Target, small ubiquitin-related modifier from Anthemideae: MKPVKSEDKKPFGNQSVHINLKVKSQDGMEVSFRIKRNTKLQTLINEYCDKQSKETKGSVILLNGDHFSAEKTPDELEMEDGDEIEFMLHMDGGGGRSSWI

Starting nanobody, numbered sequentially along the chain: QVQLVESGGGLVQAGGSLRLACIASGRTDGIEIMAWFRQAPGKEREFVAAILAYGGSTYYGESVKGRFTISRDNAKNTVYLQMNRLKPEDTAVYFCAASTTLSDGNLSPSDYDFWGQGTQVTVSS

Here is the predicted structure of the unmutated complex.
């Protein structure tokens, strides 16, 4: 068995139902949250926006530079403790495949 | 730490209404969710309702949905439970609870770090 199982000796590794995430905005501000791993990330984004007095409309959230659905949970995205989410305000961009750069 | 103090319990006839309040004090800036639980004699604590501290999303247990309303007063660190159309089955000690962990409704007592002393609600036939 690989050494990874030694950390799984806390037999509630998945019962470590909490994860710490950071939300980083375009202005460089970071806010940390402790969140249950089965919580939709939309809930996190809504709480972040309310704490920071930001609107959720037109926002884009990125994990490691990639888009993800806010309907997903940390478990579904296989997030790790200390992961960062980038919060950005975006307007919808026009563009079909023929306009792809 | 965080201290939670409930008020507003009492005796009421079936069909009546009560409003509970829970005042949070201490280091409250880390609270992400507040909730009401209830416990009837000989039973486990039952989730009643929860509200997110900032976004204000609310969650309800099936047995109270449509009859109870949870709300908060942003300025006073106070959460309310408006209980309408009360039934004898609603008789219980009602507990306020709080957690520093963000969640989508947090239905288990083990998800909450801080608890009030409870307030008795008795609904007579």
């Amino acid at each position: 068995m690989k050494p990874v199982k030694s950390e799984d000796k806390k037999p509630f590794g998945n019962q470590s139902v909490h994860i710490n995430l950071k939300v980083k905005s375009q202005d460089g501000m970071e806010v940390s949250f402790r969140i249950k791993r089965n919580t939709k990330l939309q809930t996190l984004i809504n709480e972040y926006c309310d704490k920071q007095s930001k609107e959720t409309k037109g926002s884009v959230i990125l994990l490691n530079g990639d888009h993800f659905s806010a309907e997903k949970t940390p478990d579904e995205l296989e997030m790790e403790d200390g992961d960062e989410i980038e919060f950005m305000l975006h307007m919808d961009g026009g563009g079909g495949r023929s306009s792809w750069i | 730490q965080v201290q939670l103090v409930e008020s507003g319990g009492g005796l009421v006839q079936a069909g009546g209404s009560l409003r509970l309040a829970c005042i949070a004090s201490g280091r409250t800036d880390g609270i992400e969710i507040m909730a009401w639980f209830r416990q009837a004699p000989g039973k486990e604590r039952e989730f009643v309702a929860a509200i997110l501290a900032y976004g204000g999303s609310t969650y309800y247990g099936e047995s109270v949905k449509g009859r109870f309303t949870i709300s908060r007063d942003n300025a006073k660190n106070t959460v309310y439970l408006q209980m309408n159309r009360l039934k004898p089955e609603d008789t219980a000690v009602y507990f306020c609870a709080a957690s520093t962990t963000l969640s989508d409704g947090n239905l288990s007592p083990s998800d909450y770090d801080f608890w009030g002393q409870g307030t008795q609600v008795t609904v007579s036939s």

Every structure and binding outcome described here was predicted by computation, not measured.

## Variant 1: D104N, D111P

With D104N and D111P in the nanobody's CDR3, predicted affinity fell sharply. In the starting design, D104 had hydrogen-bonded to the target's T43 and to the backbone of its K40, while D111 had formed a salt bridge with target K36. Both mutations removed a negative charge, and proline also restricts the backbone. No reliable complex emerged, and either change could have been responsible.

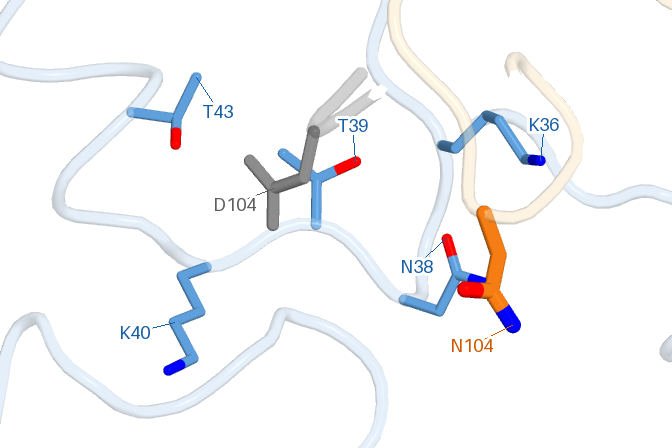
Binder mutation D104N overlaid on the earlier pose near target K40 and T43, with the old side chain gray, the new one orange and target residues blue. Each close-up shows one of several predicted models, with close polar atoms joined by dashes; the text follows the consensus of the predictions, so the two can differ.

## Variant 2: G55M, Y59W

The mutations G55M and Y59W left predicted binding about the same. In CDR2, M55 kept glycine's backbone hydrogen bond to E47 on the target helix and added packing against N46 and E47. W59 lost tyrosine's faint contact with target T43. Position 55 evidently had room for a side chain, but the starting design remained the incumbent.

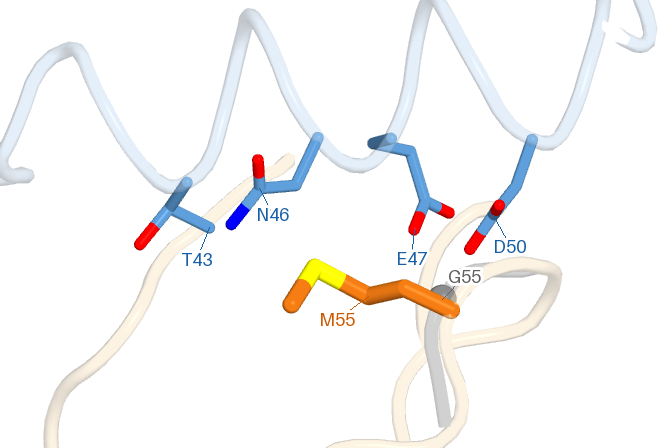
G55M beside target N46, E47 and D50.

## Variant 3: Y54L, D104N

Pairing Y54L with D104N ranked far worse, and the pose became uncertain. The binder's Y54 had lain against target K51 and made a backbone hydrogen bond to E47. Leucine offers a smaller surface to a lysine chain than an aromatic ring does, though the uncharged N104 might have explained the loss by itself.

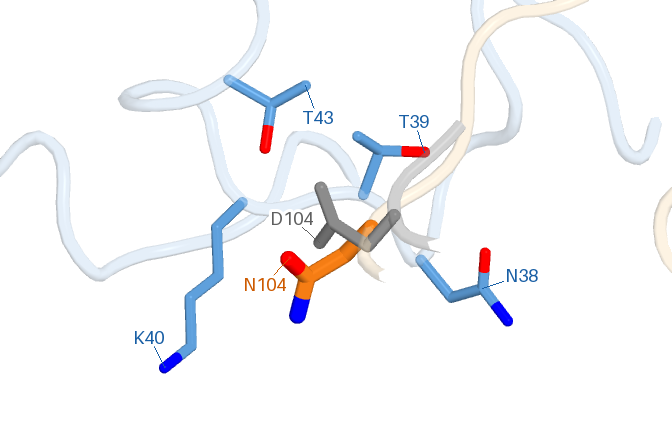
D104N near target T39, K40 and T43.

## Variant 4: G55N, D104H

Predicted binding was much weaker with G55N and D104H. Aspartate's compact carboxylate had been well suited to accepting hydrogen bonds from target T43 and the K40 backbone, a geometry that a histidine ring would struggle to copy. Without a dependable pose, the part played by N55 was unclear.

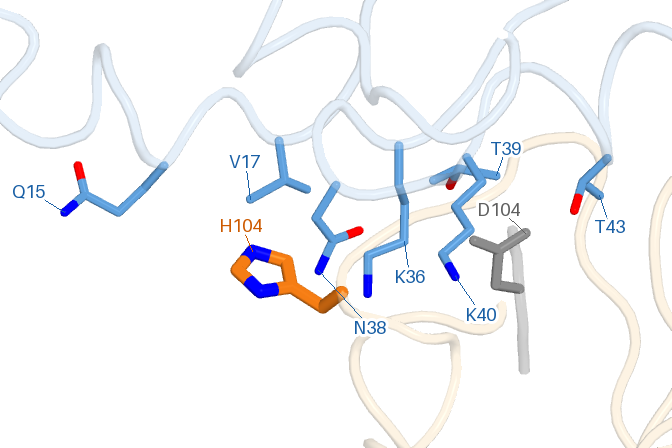
D104H overlaid on the earlier pose near target T39, K40 and T43.

## Variant 5: L102F, D111N

L102F together with D111N was predicted to impair binding severely, leaving no convincing complex. The binder's L102 had paired its backbone with target R34 and K36 and settled its side chain among I35, T43, L44 and E47, between strand and helix. Phenylalanine may have been too bulky there, and neutral N111 could not preserve the salt bridge to target K36.

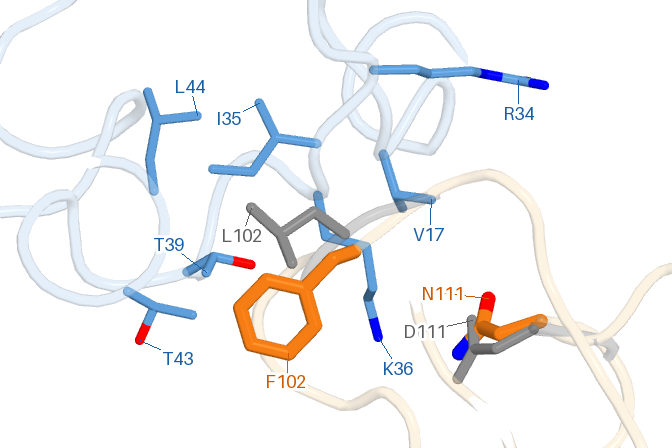
L102F and D111N overlaid on the earlier pose near target I35, K36, T43 and L44.

## Variant 6: D104S, D111E

The variant carrying D104S and D111E ranked far below the incumbent and had no well-defined pose. Glutamate retained the charge that had faced target K36, although on a longer arm. Serine was shorter than D104 and uncharged, so the loss plausibly arose where aspartate had met target K40 and T43.

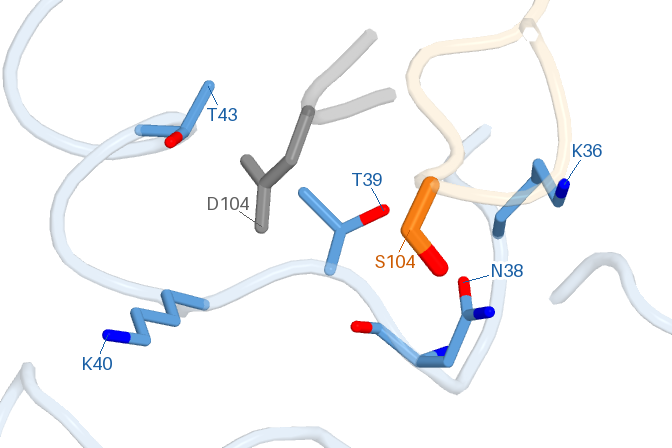
D104S overlaid on the earlier pose near target T39, K40 and T43.

## Variant 7: E32D, L52Y, D104W

Predicted affinity fell steeply on combining E32D, L52Y and D104W. In CDR1, E32 had formed a salt bridge with target K51, which a shorter aspartate might not reach. Tyrosine enlarged a CDR2 residue that had rested on target E47, and tryptophan put a large ring in the polar site of D104. The complex was too uncertain to separate these effects.

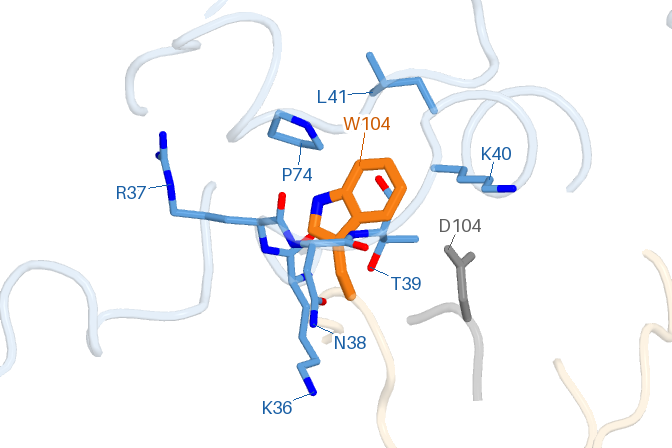
D104W overlaid on the earlier pose near target N38, T39 and K40.

## Variant 8: Y54R, G55N

The neighbouring mutations Y54R and G55N made predicted binding far weaker, with no trustworthy pose. Both original residues had hydrogen-bonded through their backbones to target E47. Arginine may have been repelled by target K51, on which tyrosine had rested, or asparagine may have disturbed the CDR2 turn.

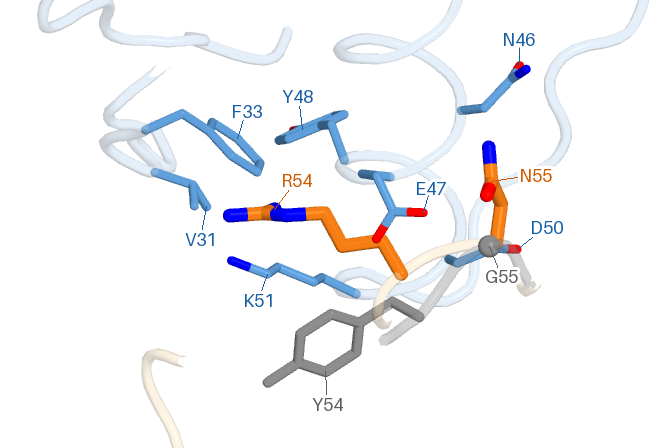
Y54R and G55N overlaid on the earlier pose near target E47, D50 and K51.

## Variant 9: T101V, N106G

With T101V and N106G, predicted affinity rose, and this variant became the incumbent. Valine kept threonine's packing against H18, R34 and I35 on the target's strands, though not against K36. G106 gave up a marginal contact with target K36. Exchanging a hydroxyl for a methyl group may have made position 101 easier to bury, but the contacts alone did not explain the gain.

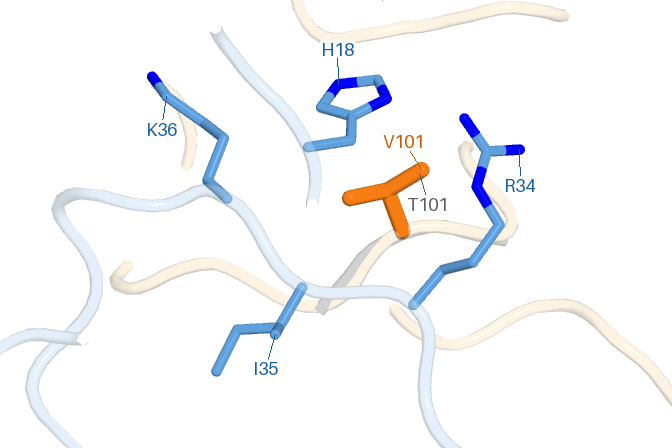
T101V against target H18, R34, I35 and K36.

## Variant 10: D104Y, D111G

Introducing D104Y and D111G gave a far worse ranking. Tyrosine was probably too long to reproduce aspartate's hydrogen bonds to target K40 and T43, and glycine had no side chain to offer target K36. The binder could no longer be placed reliably.

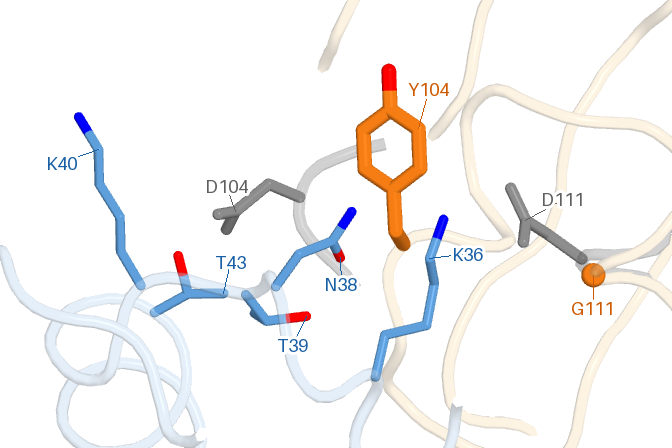
D104Y and D111G overlaid on the earlier pose near target K36, K40 and T43.

## Variant 11: G55N, T100W

G55N and T100W were predicted to impair binding greatly, and the pose was unresolved. The binder's T100 had only grazed target R34, so tryptophan might have crowded the interface or reshaped CDR3. Asparagine at 55, where glycine had bonded to target E47, also came under suspicion, having now accompanied large losses with different partners.

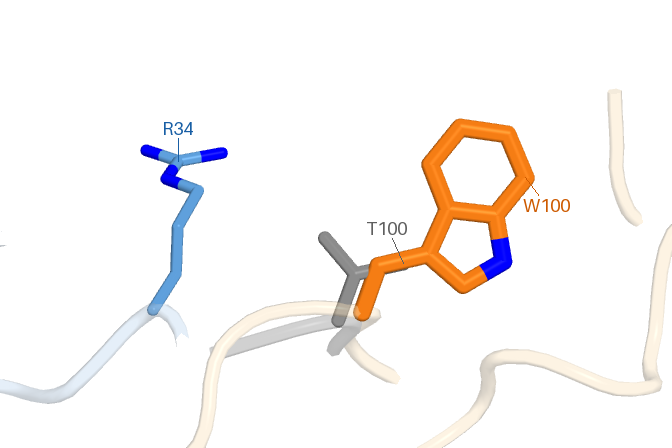
T100W overlaid on the earlier pose near target R34.

## Variant 12: Y54H, V101D, D104Q

The combination of Y54H, V101D and D104Q ranked much worse. Histidine shrank the ring that had covered target K51, aspartate brought a charge where valine had packed on target I35, and glutamine lengthened and neutralized the partner of target T43. With no credible complex, none could be singled out.

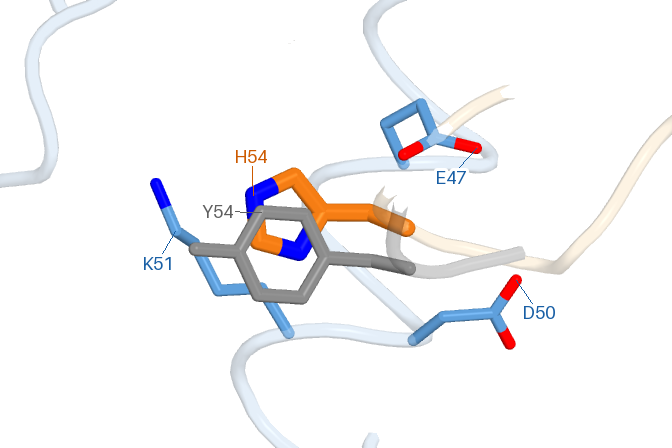
Y54H overlaid on the earlier pose near target E47, D50 and K51.

## Variant 13: G55T, G106N

Predicted binding was stronger with G55T and G106N, making this the new incumbent. T55 preserved the backbone hydrogen bond to target E47, added a side-chain hydrogen bond to it, and packed on N46, E47 and D50. A small hydroxyl-bearing residue seemed well matched to this polar helix face. Position 106 returned to its original asparagine and again brushed target K36, while binder D111 gained a hydrogen bond to target H18.

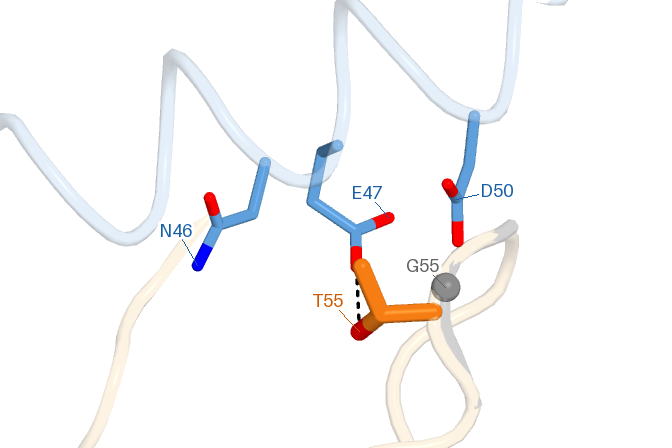
G55T against target N46, E47 and D50.

## Variant 14: V101I, D104L

After V101I and D104L, predicted affinity fell a long way and no stable pose was found. Isoleucine was a modest enlargement against the target's strands. Leucine resembles aspartate in shape but cannot accept hydrogen bonds from target K40 or T43, which made it the likelier cause.

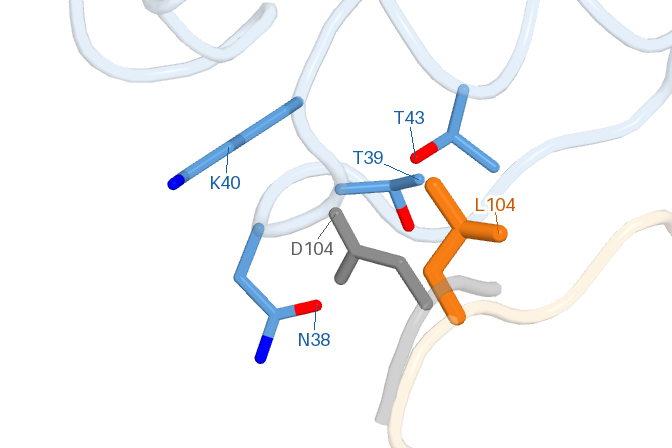
D104L overlaid on the earlier pose near target T39, K40 and T43.

## Variant 15: E32S, T55S

E32S with T55S ranked about level with the incumbent, which was retained. Serine at 55 kept threonine's hydrogen bonding to target E47 but packed only on N46. In the incumbent, E32 had lain on target F33, unfavorably close to the like charge of E47, and serine removed both the packing and the repulsion. Binder Y54 gained contact with target D50, and D111 lost its bond to target H18. These small changes may have cancelled out.

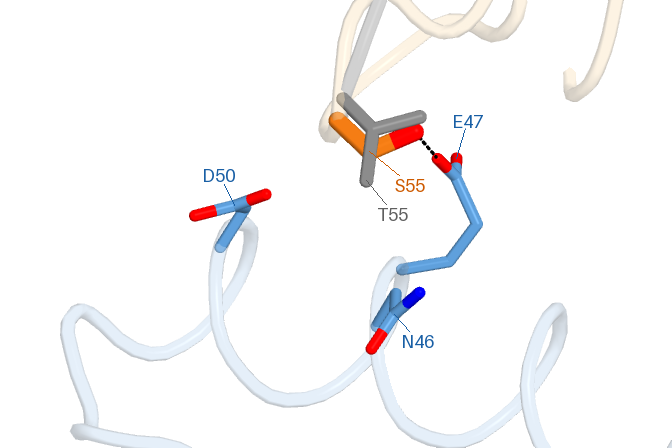
T55S beside target N46, E47 and D50.

## Variant 16: E32M, G56S, S57R

Together, E32M, G56S and S57R were predicted to improve binding, and all were carried into the new incumbent. Methionine packed on target F33 and E47, plausibly relieving the repulsion without sacrificing contact. In CDR2, S56 only skimmed target E47, as glycine had, and R57 came lightly against target T43. Binder Y54 gained packing on target D50 and a hydrogen bond to K51, while D111 lost its bond to target H18. M32 offered the clearest explanation, but was not tested alone.

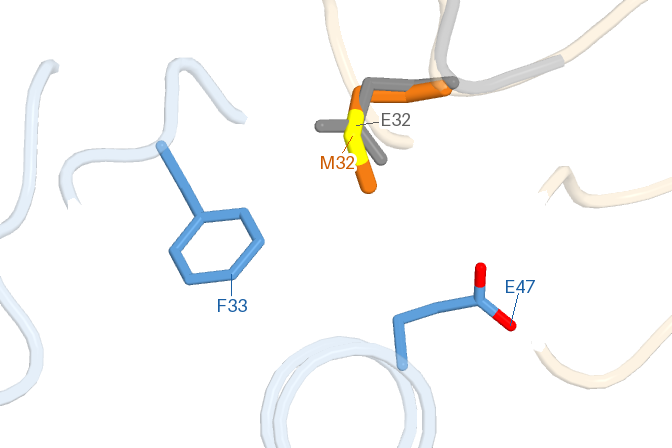
E32M against target F33 and E47.

## Variant 17: L102F, D111V

The design bearing L102F and D111V ranked far worse and lacked a reliable pose. As in variant 5, a rigid ring replaced the leucine lodged between target I35 and L44, while the charge facing target K36 disappeared. Crowding and the loss of the salt bridge again could not be told apart.

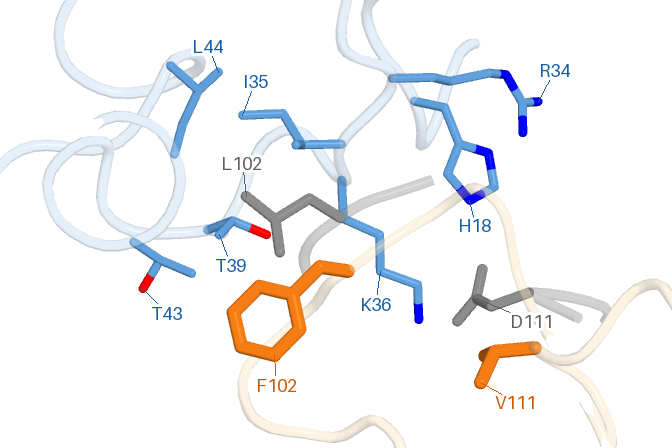
L102F and D111V near target I35, K36, T43 and L44.

## Variant 18: M32D, T55F, T100E

With M32D, T55F and T100E, predicted binding was much weaker. D32 still touched target F33 but put a negative charge back beside E47. F55 kept the backbone bond to target E47 and packed on N46 and D50, yet lost threonine's side-chain hydrogen bond. E100, like threonine, scarcely reached target R34. Binder L52 also lost its packing on target E47, and Y54 its bond to K51, suggesting a general loosening along the helix.

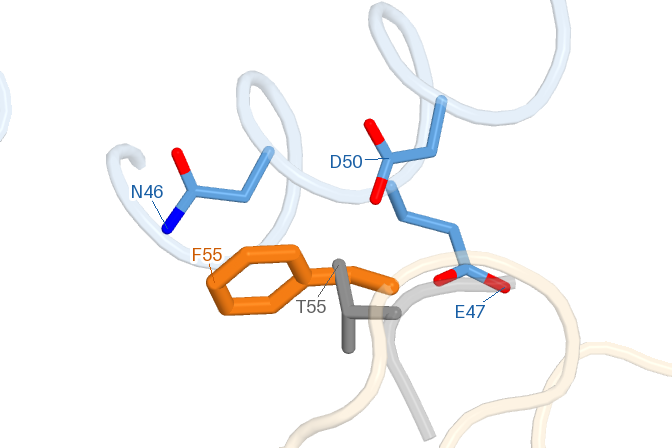
T55F beside target N46, E47 and D50.

## The final design

Variant 16 was the best overall. It carried E32M, G55T, G56S, S57R and T101V, had a confidently modelled interface, and ranked far better than the starting design.

Final sequence: QVQLVESGGGLVQAGGSLRLACIASGRTDGIMIMAWFRQAPGKEREFVAAILAYTSRTYYGESVKGRFTISRDNAKNTVYLQMNRLKPEDTAVYFCAASTVLSDGNLSPSDYDFWGQGTQVTVSS

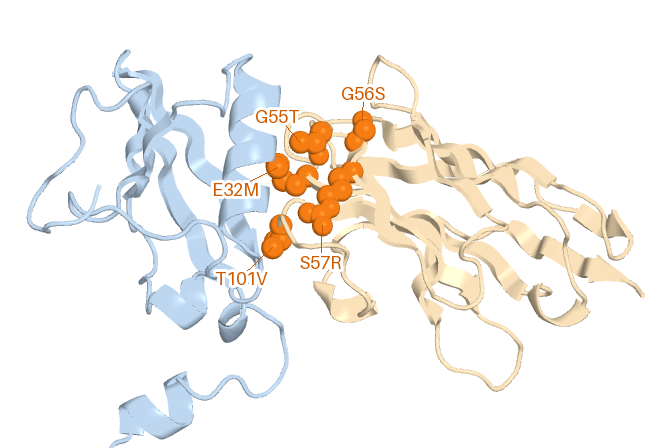
The final complex, with the target pale blue, the binder pale orange and the side chains that differ from the start as orange spheres.

## What the predictions favor

On the target's strands and adjoining loop, the predictions favored a CDR3 with a small nonpolar valine at 101 against H18, R34 and I35. They also favored leucine at 102, pairing its backbone with R34 and K36 and fitting its side chain between strand and helix. Aspartate was preferred at 104, for hydrogen bonds to target K40 and T43, and at 111, for the salt bridge to target K36. Every variant that altered 102, 104 or 111 ranked far worse, although each carried other mutations too.

Along the target helix, the predictions favored retaining binder L52 against E47 and Y54 against K51. They favored a small hydroxyl-bearing side chain at 55 to bond with target E47, and an uncharged residue such as methionine at 32 to cover target F33. With the same caution about combined mutations, they argued against an acid at 32, asparagine or phenylalanine at 55, phenylalanine at 102, and any replacement tried for the aspartates at 104 and 111.